User: A histidine sits between two cysteines at the site this minibinder faces on a thiol:disulfide interchange protein. What suits that surface?

Target: MKKWLMGFAGALMVAAGFAQAQNFEEGVHYEVVADEATSKPEIAEFFSFYCVHCYRFEPIAKEIKSEYPDAFKKAHVSFLGPRNMGETMTQAFVVAQKLNKEEEIAAAIFDYNFNKNSMLTSKQDIRNVFIVNGVSGDEFDKAMASFTVRAAASKMDRRASNLGVNATPTFIVNGKYKMLPQGFRDSDNFQEDFSDLAGYLLEK

Starting binder: SKEEERRKKIYEELKKYIFEKAPPEYSRLFSKILQFLYEELKENSPEEVLEKLKEEFKEYENNEDLKRFIKYFEKLIKEYS

Predicted structure:
Amino acid sequence: MKKWLMGFAGALMVAAGFAQAQNFEEGVHYEVVADEATSKPEIAEFFSFYCVHCYRFEPIAKEIKSEYPDAFKKAHVSFLGPRNMGETMTQAFVVAQKLNKEEEIAAAIFDYNFNKNSMLTSKQDIRNVFIVNGVSGDEFDKAMASFTVRAAASKMDRRASNLGVNATPTFIVNGKYKMLPQGFRDSDNFQEDFSDLAGYLLEK
Amino acid sequence: SKEEERRKKIYEELKKYIFEKAPPEYSRLFSKILQFLYEELKENSPEEVLEKLKEEFKEYENNEDLKRFIKYFEKLIKEYS
């Protein structure tokens, strides 16, 4: 169900909704991983550019972002990557965010890793992706060397660890509710149902 | 070369299998397997890589999804021999 359509038709949909009750169950579709919610609404996707299922989930992540643009955030985790590239890739993700090129760079990195069979196995490989997407090598080098980028990347990893994130993708809503994709294995429309769960958990 | 072409074809089929069949609960494992395959199939025969894979991921030797993957890899080795 689309977010802005729900907002305009909410009263009328409540009357019709008696026949269409949502049935999201704790332990099946989500679990509680913290006692307190975040102060602001948040749908956090913890992901890695080296994660196969993260690439498969990109259409779903884009739908969630489209429906909840102010709440949706991505965080890169460093526990995957050839040749210990995980931390370097998290730093590169932070650079892409700071340069307002997150979406373009993310799409390019996933494409190299999974479509082009040119998995990025060095900092230089990542640098080349930034260059072909309009970021000079000097700009990339300076950003990657900055304390601010390293600190932000470290904070991303610490948050994932504090929330018990040991697999990707992991979607955590309001810092409290971990979404469980396996609860939707028999769904006729996984993408819609998973996105509906995110909205439900945002309001819980 | 013919052997390089064989290694590339097998890598593509294994990647496709992982992308289509790997269960989400083992996403981390299969992502590490794909990374391993990418690096090893550049330089080593598929037969050698299969044996290295079994050793590298020995702690998962009883995992049913890994067992099915290994059987598929063995099939590809024969198919592209």

Expert: Each step compares a variant with the parent, the best design so far, and only improvements carry forward. All structures and binding changes here are computed, with no measurement to confirm them.

User: Binder K32, in helix 2, rests against target L80. Could K32R boost binding?

Expert: No, predicted binding stays level. Arginine keeps the charge but only grazes L80, suggesting that this contact matters little.

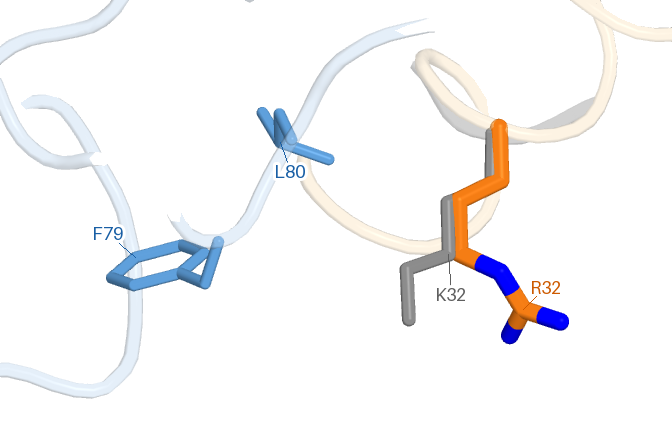
K32R beside target F79 and L80, with the old side chain gray, the new one orange and target residues blue. Dashes in these pictures mark polar contacts in a single prediction; the text follows the consensus of the predictions, so the two can differ.

User: Binder loop residue E25 has no steady partner, while L34 in helix 2 touches target F114. Should I expect E25K with L34F to boost binding?

Expert: No, expect no change. K25 finds no partner either. F34 reaches target V52, F114 and M119, but the extra contact brings the pair no evident benefit.

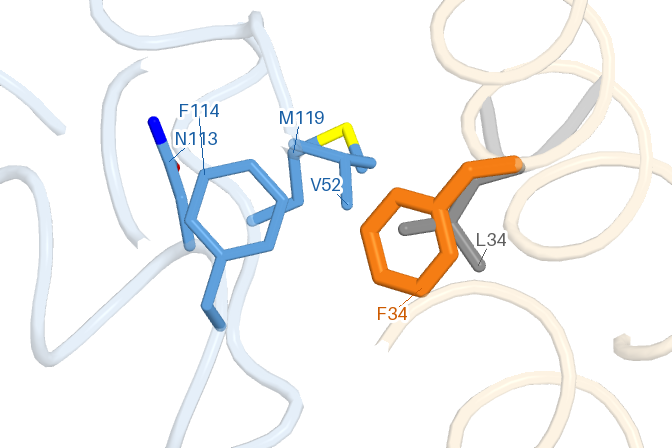
L34F near target V52, F114 and M119.

User: In helix 2, binder S31 hydrogen-bonds to the target's V52 backbone and touches L80. Binder Y38 lies against target S118, M119 and T121, bonding to the M119 backbone. Does S31F with Y38Q gain affinity?

Expert: No, predicted affinity falls sharply, and no reliable bound arrangement emerges. Crowding at 31 or losing the ring at 38 could be responsible.

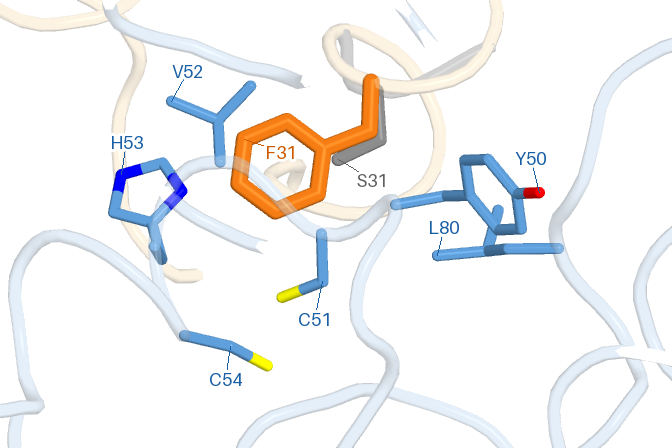
S31F overlaid on the parent's pose, near target C51, V52 and L80.

User: Binder Q35, in helix 2, contacts target G81, P82 and M119 and bonds to the G81 backbone. Binder E39 forms a salt bridge with target R83. What consequence do Q35L and E39L have?

Expert: None; modelled binding is unchanged. L35 keeps the packing, L39 brushes target T121, and binder L34 gains contact with M119. Nonpolar packing may offset the lost polar bonds.

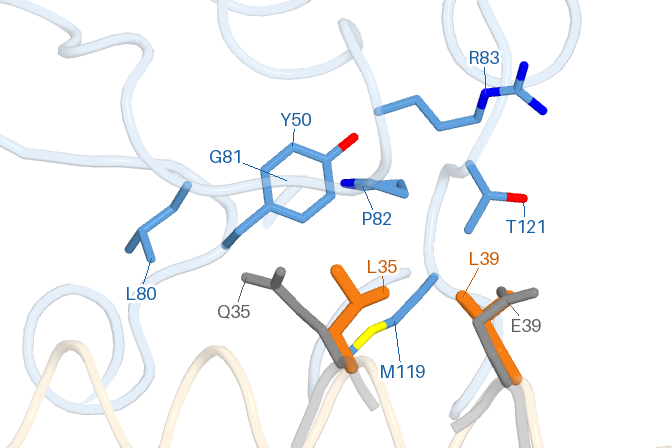
Q35L and E39L near target G81, P82, R83 and M119.

User: Binder R28, in helix 2, touches target F79 and bonds to the N166 backbone. Could R28Q boost binding, together with S31D at the serine facing target V52 and L80?

Expert: No, binding is predicted to stay level. Both backbone bonds survive, and D31 touches target C51 and L80. The F79 contact disappears, as do packing by binder P24 and K32 and the bond from binder S27 to target T168. A compact polar residue seems tolerable at 31.

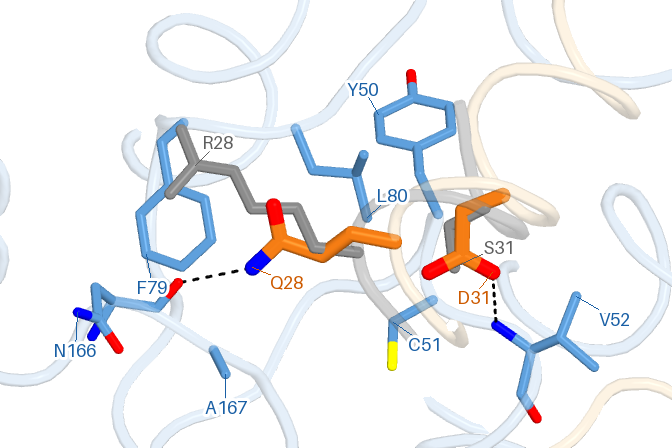
R28Q and S31D near target V52, F79, L80 and N166.

User: Should I expect a boost from L34I, at the leucine touching target F114?

Expert: No, expect similar binding. I34 meets both V52 and F114 on the target, so this position appears to accept various hydrophobic shapes.

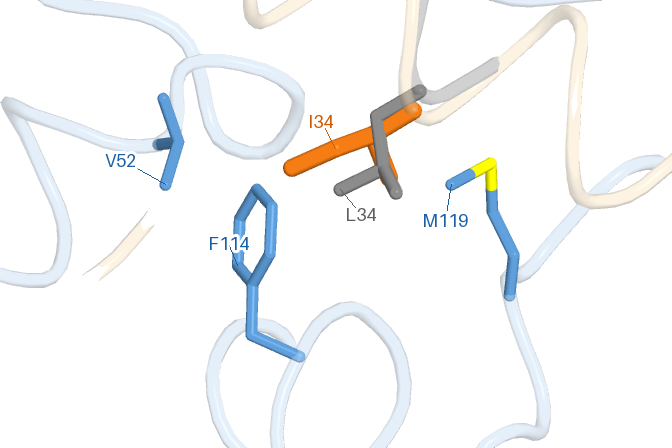
L34I beside target V52, F114 and M119.

User: The backbone of binder loop residue A22 bonds to target H53, the histidine between the cysteines. Binder Y38 lies along target S118, M119 and T121. Does A22G with Y38F gain affinity?

Expert: No, computed affinity drops steeply, and the binder cannot be placed with confidence. Glycine may loosen the loop, while phenylalanine lacks tyrosine's hydrogen-bonding hydroxyl. This step cannot separate those effects.

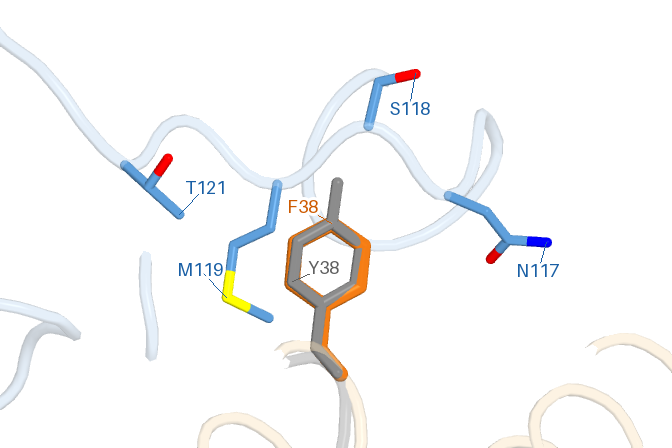
Y38F overlaid on the parent's pose, near target S118, M119 and T121.

User: Binder P23, in the same loop, just brushes target H53. What does P23E do to binding?

Expert: Predicted binding becomes weaker. E23 forms a salt bridge with target R185, but binder Q35 loses its bond to target G81. Proline's rigidity may be worth more than the charge pair.

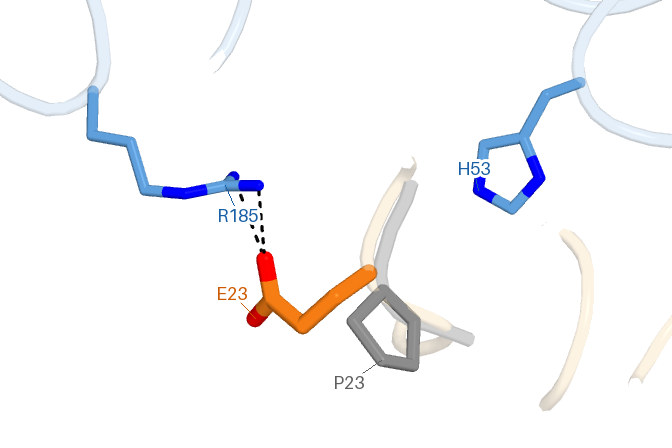
P23E with target H53 and R185.

User: Binder E20, in helix 1, grazes target R56. Could E20W boost binding?

Expert: No, modelled binding stays level. W20 lies against R56 and bonds to it through its own backbone, while binder P24 loses its packing on target H53. These changes may cancel.

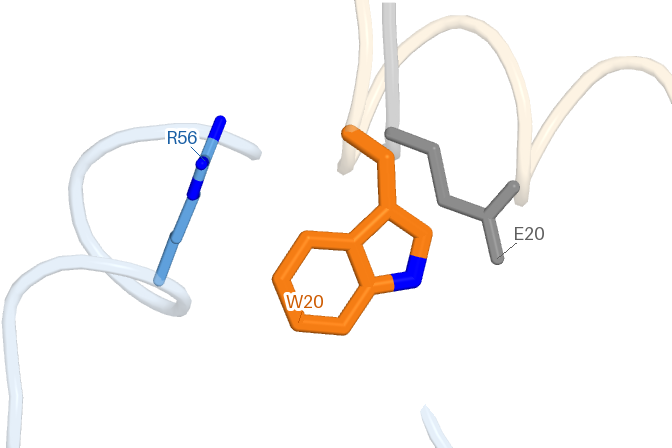
E20W beside target R56.

User: Binder F19, in helix 1, sits against target V52, Y55 and R56, its backbone bonding to R56. Should I expect F19N to boost binding?

Expert: No, expect a large decline. N19 keeps the backbone bond and V52 contact but no longer packs against Y55 or R56. A small polar side chain probably covers this patch poorly.

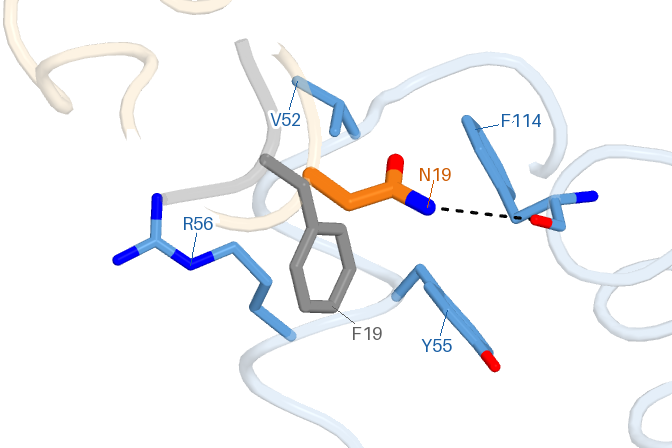
F19N near target V52, Y55, R56 and F114.

User: Is Y38F alone a gain-of-affinity swap, at the tyrosine bonded to the target's M119 backbone?

Expert: No, it reduces predicted affinity. F38 still touches M119 but loses that bond, along with the S118 and T121 contacts, so the hydroxyl probably anchors the ring. The drop is milder than with A22G included, suggesting that glycine adds its own cost.

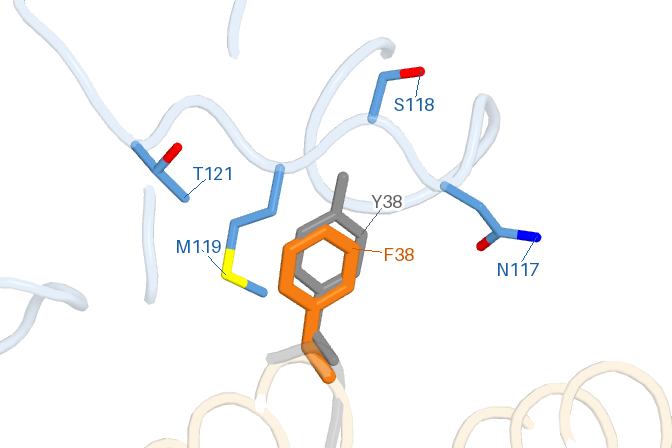
Y38F near target S118, M119 and T121.

User: Back at the phenylalanine on target V52, Y55 and R56, what consequence does F19I have?

Expert: Predicted binding becomes stronger, making this the new parent. I19 trades V52 for target F114 while keeping Y55 and R56, and the backbone of binder A22 gains a bond to R56. A compact hydrophobe may fit better than the ring while providing cover that asparagine cannot.

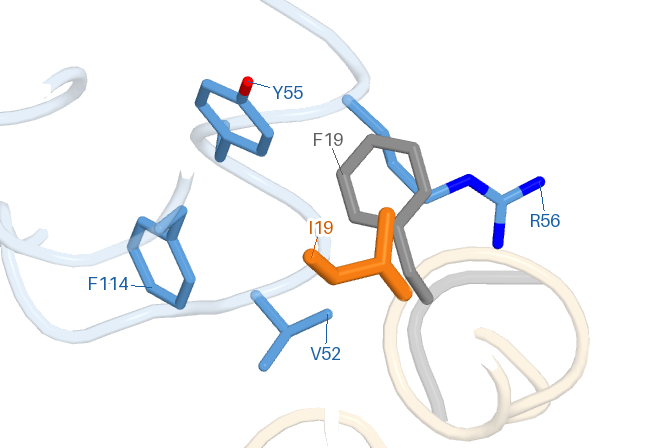
F19I near target V52, Y55, R56 and F114.

User: Binder S31 still bonds to the target's V52 backbone and touches L80. Could S31W boost binding?

Expert: No, predicted binding is far weaker, and the model finds no dependable placement for the binder. Tryptophan is probably too large for a space that accepts serine or aspartate, which also fits the earlier decline in the pair containing S31F.

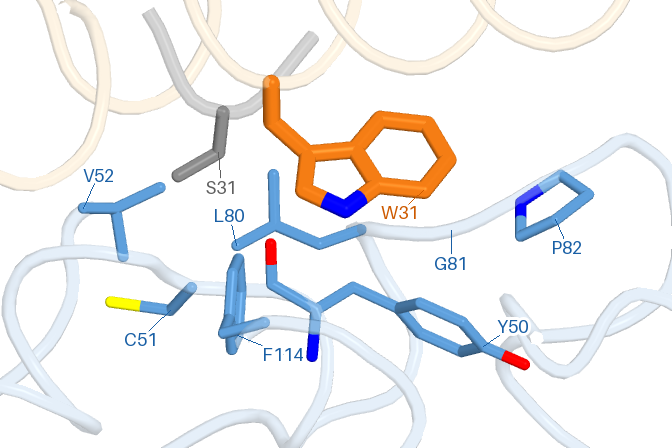
S31W overlaid on the parent's pose, near target C51, V52, L80 and F114.

User: In this parent, binder loop residue P24 only skims target H53. Should I expect P24Y to boost binding?

Expert: Yes, a boost is predicted, and Y24 joins I19 in the parent. It packs against target H53, P169 and P181, bonds to the P169 backbone, and bonds to H53 through its own backbone. Binder E25 also gains a salt bridge with target R185. The ring probably suits the histidine and proline surfaces, with the hydroxyl securing it.

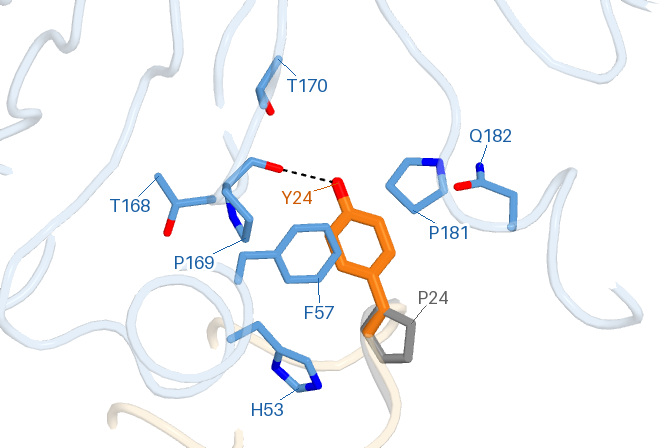
P24Y near target H53, F57, P169 and P181.

User: Binder Q35 still meets target G81, P82 and M119, and binder E39 pairs with target R83. Does Q35I with E39L gain affinity?

Expert: Yes, computed affinity improves, and both swaps carry forward. I35 keeps that packing without the G81 bond, L39 trades the salt bridge for packing against P82 and R83, and binder L34 loses contact with M119. Nonpolar side chains may suit this target loop. The pair with leucine at 35 only holds level, so isoleucine's shape may matter, but the parents differ and neither swap is isolated.

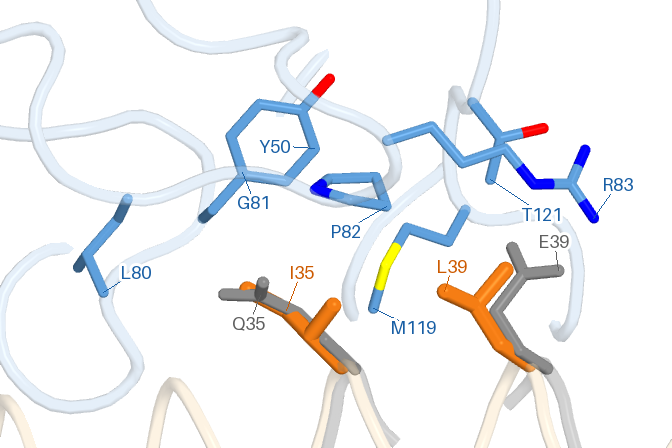
Q35I and E39L near target G81, P82, R83 and M119.

User: Which design ranks highest, and what does this target want from a binder?

Expert: The best carries F19I, P24Y, Q35I and E39L, and is predicted to bind far better than the start, with a confidently modelled interface.

Final binder: SKEEERRKKIYEELKKYIIEKAPYEYSRLFSKILIFLYLELKENSPEEVLEKLKEEFKEYENNEDLKRFIKYFEKLIKEYS

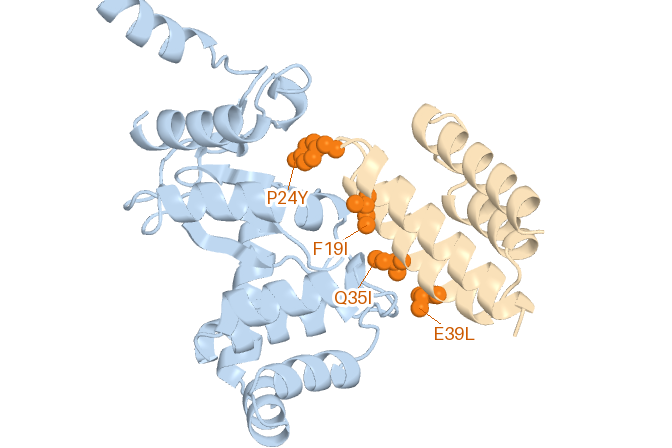
The final complex, with the target pale blue, the binder pale orange and the side chains changed by F19I, P24Y, Q35I and E39L as orange spheres.

The predictions favor a branched hydrophobe at binder position 19, against target Y55, R56 and F114, and tyrosines at 24 and 38 that both pack and bond to the target backbone, at P169 and M119 respectively. They favor a small polar residue at 31, bonded to target V52, and isoleucine at 35 together with leucine at 39 beside target P82. Binder positions 20, 28, 32 and 34 accept the swaps tried without a predicted gain. The changes the predictions disfavor are a bulky ring at 31, a small polar residue at 19, loss of the hydroxyl at 38, glutamate for the proline at 23 and, probably, glycine at 22 in the loop that meets target H53.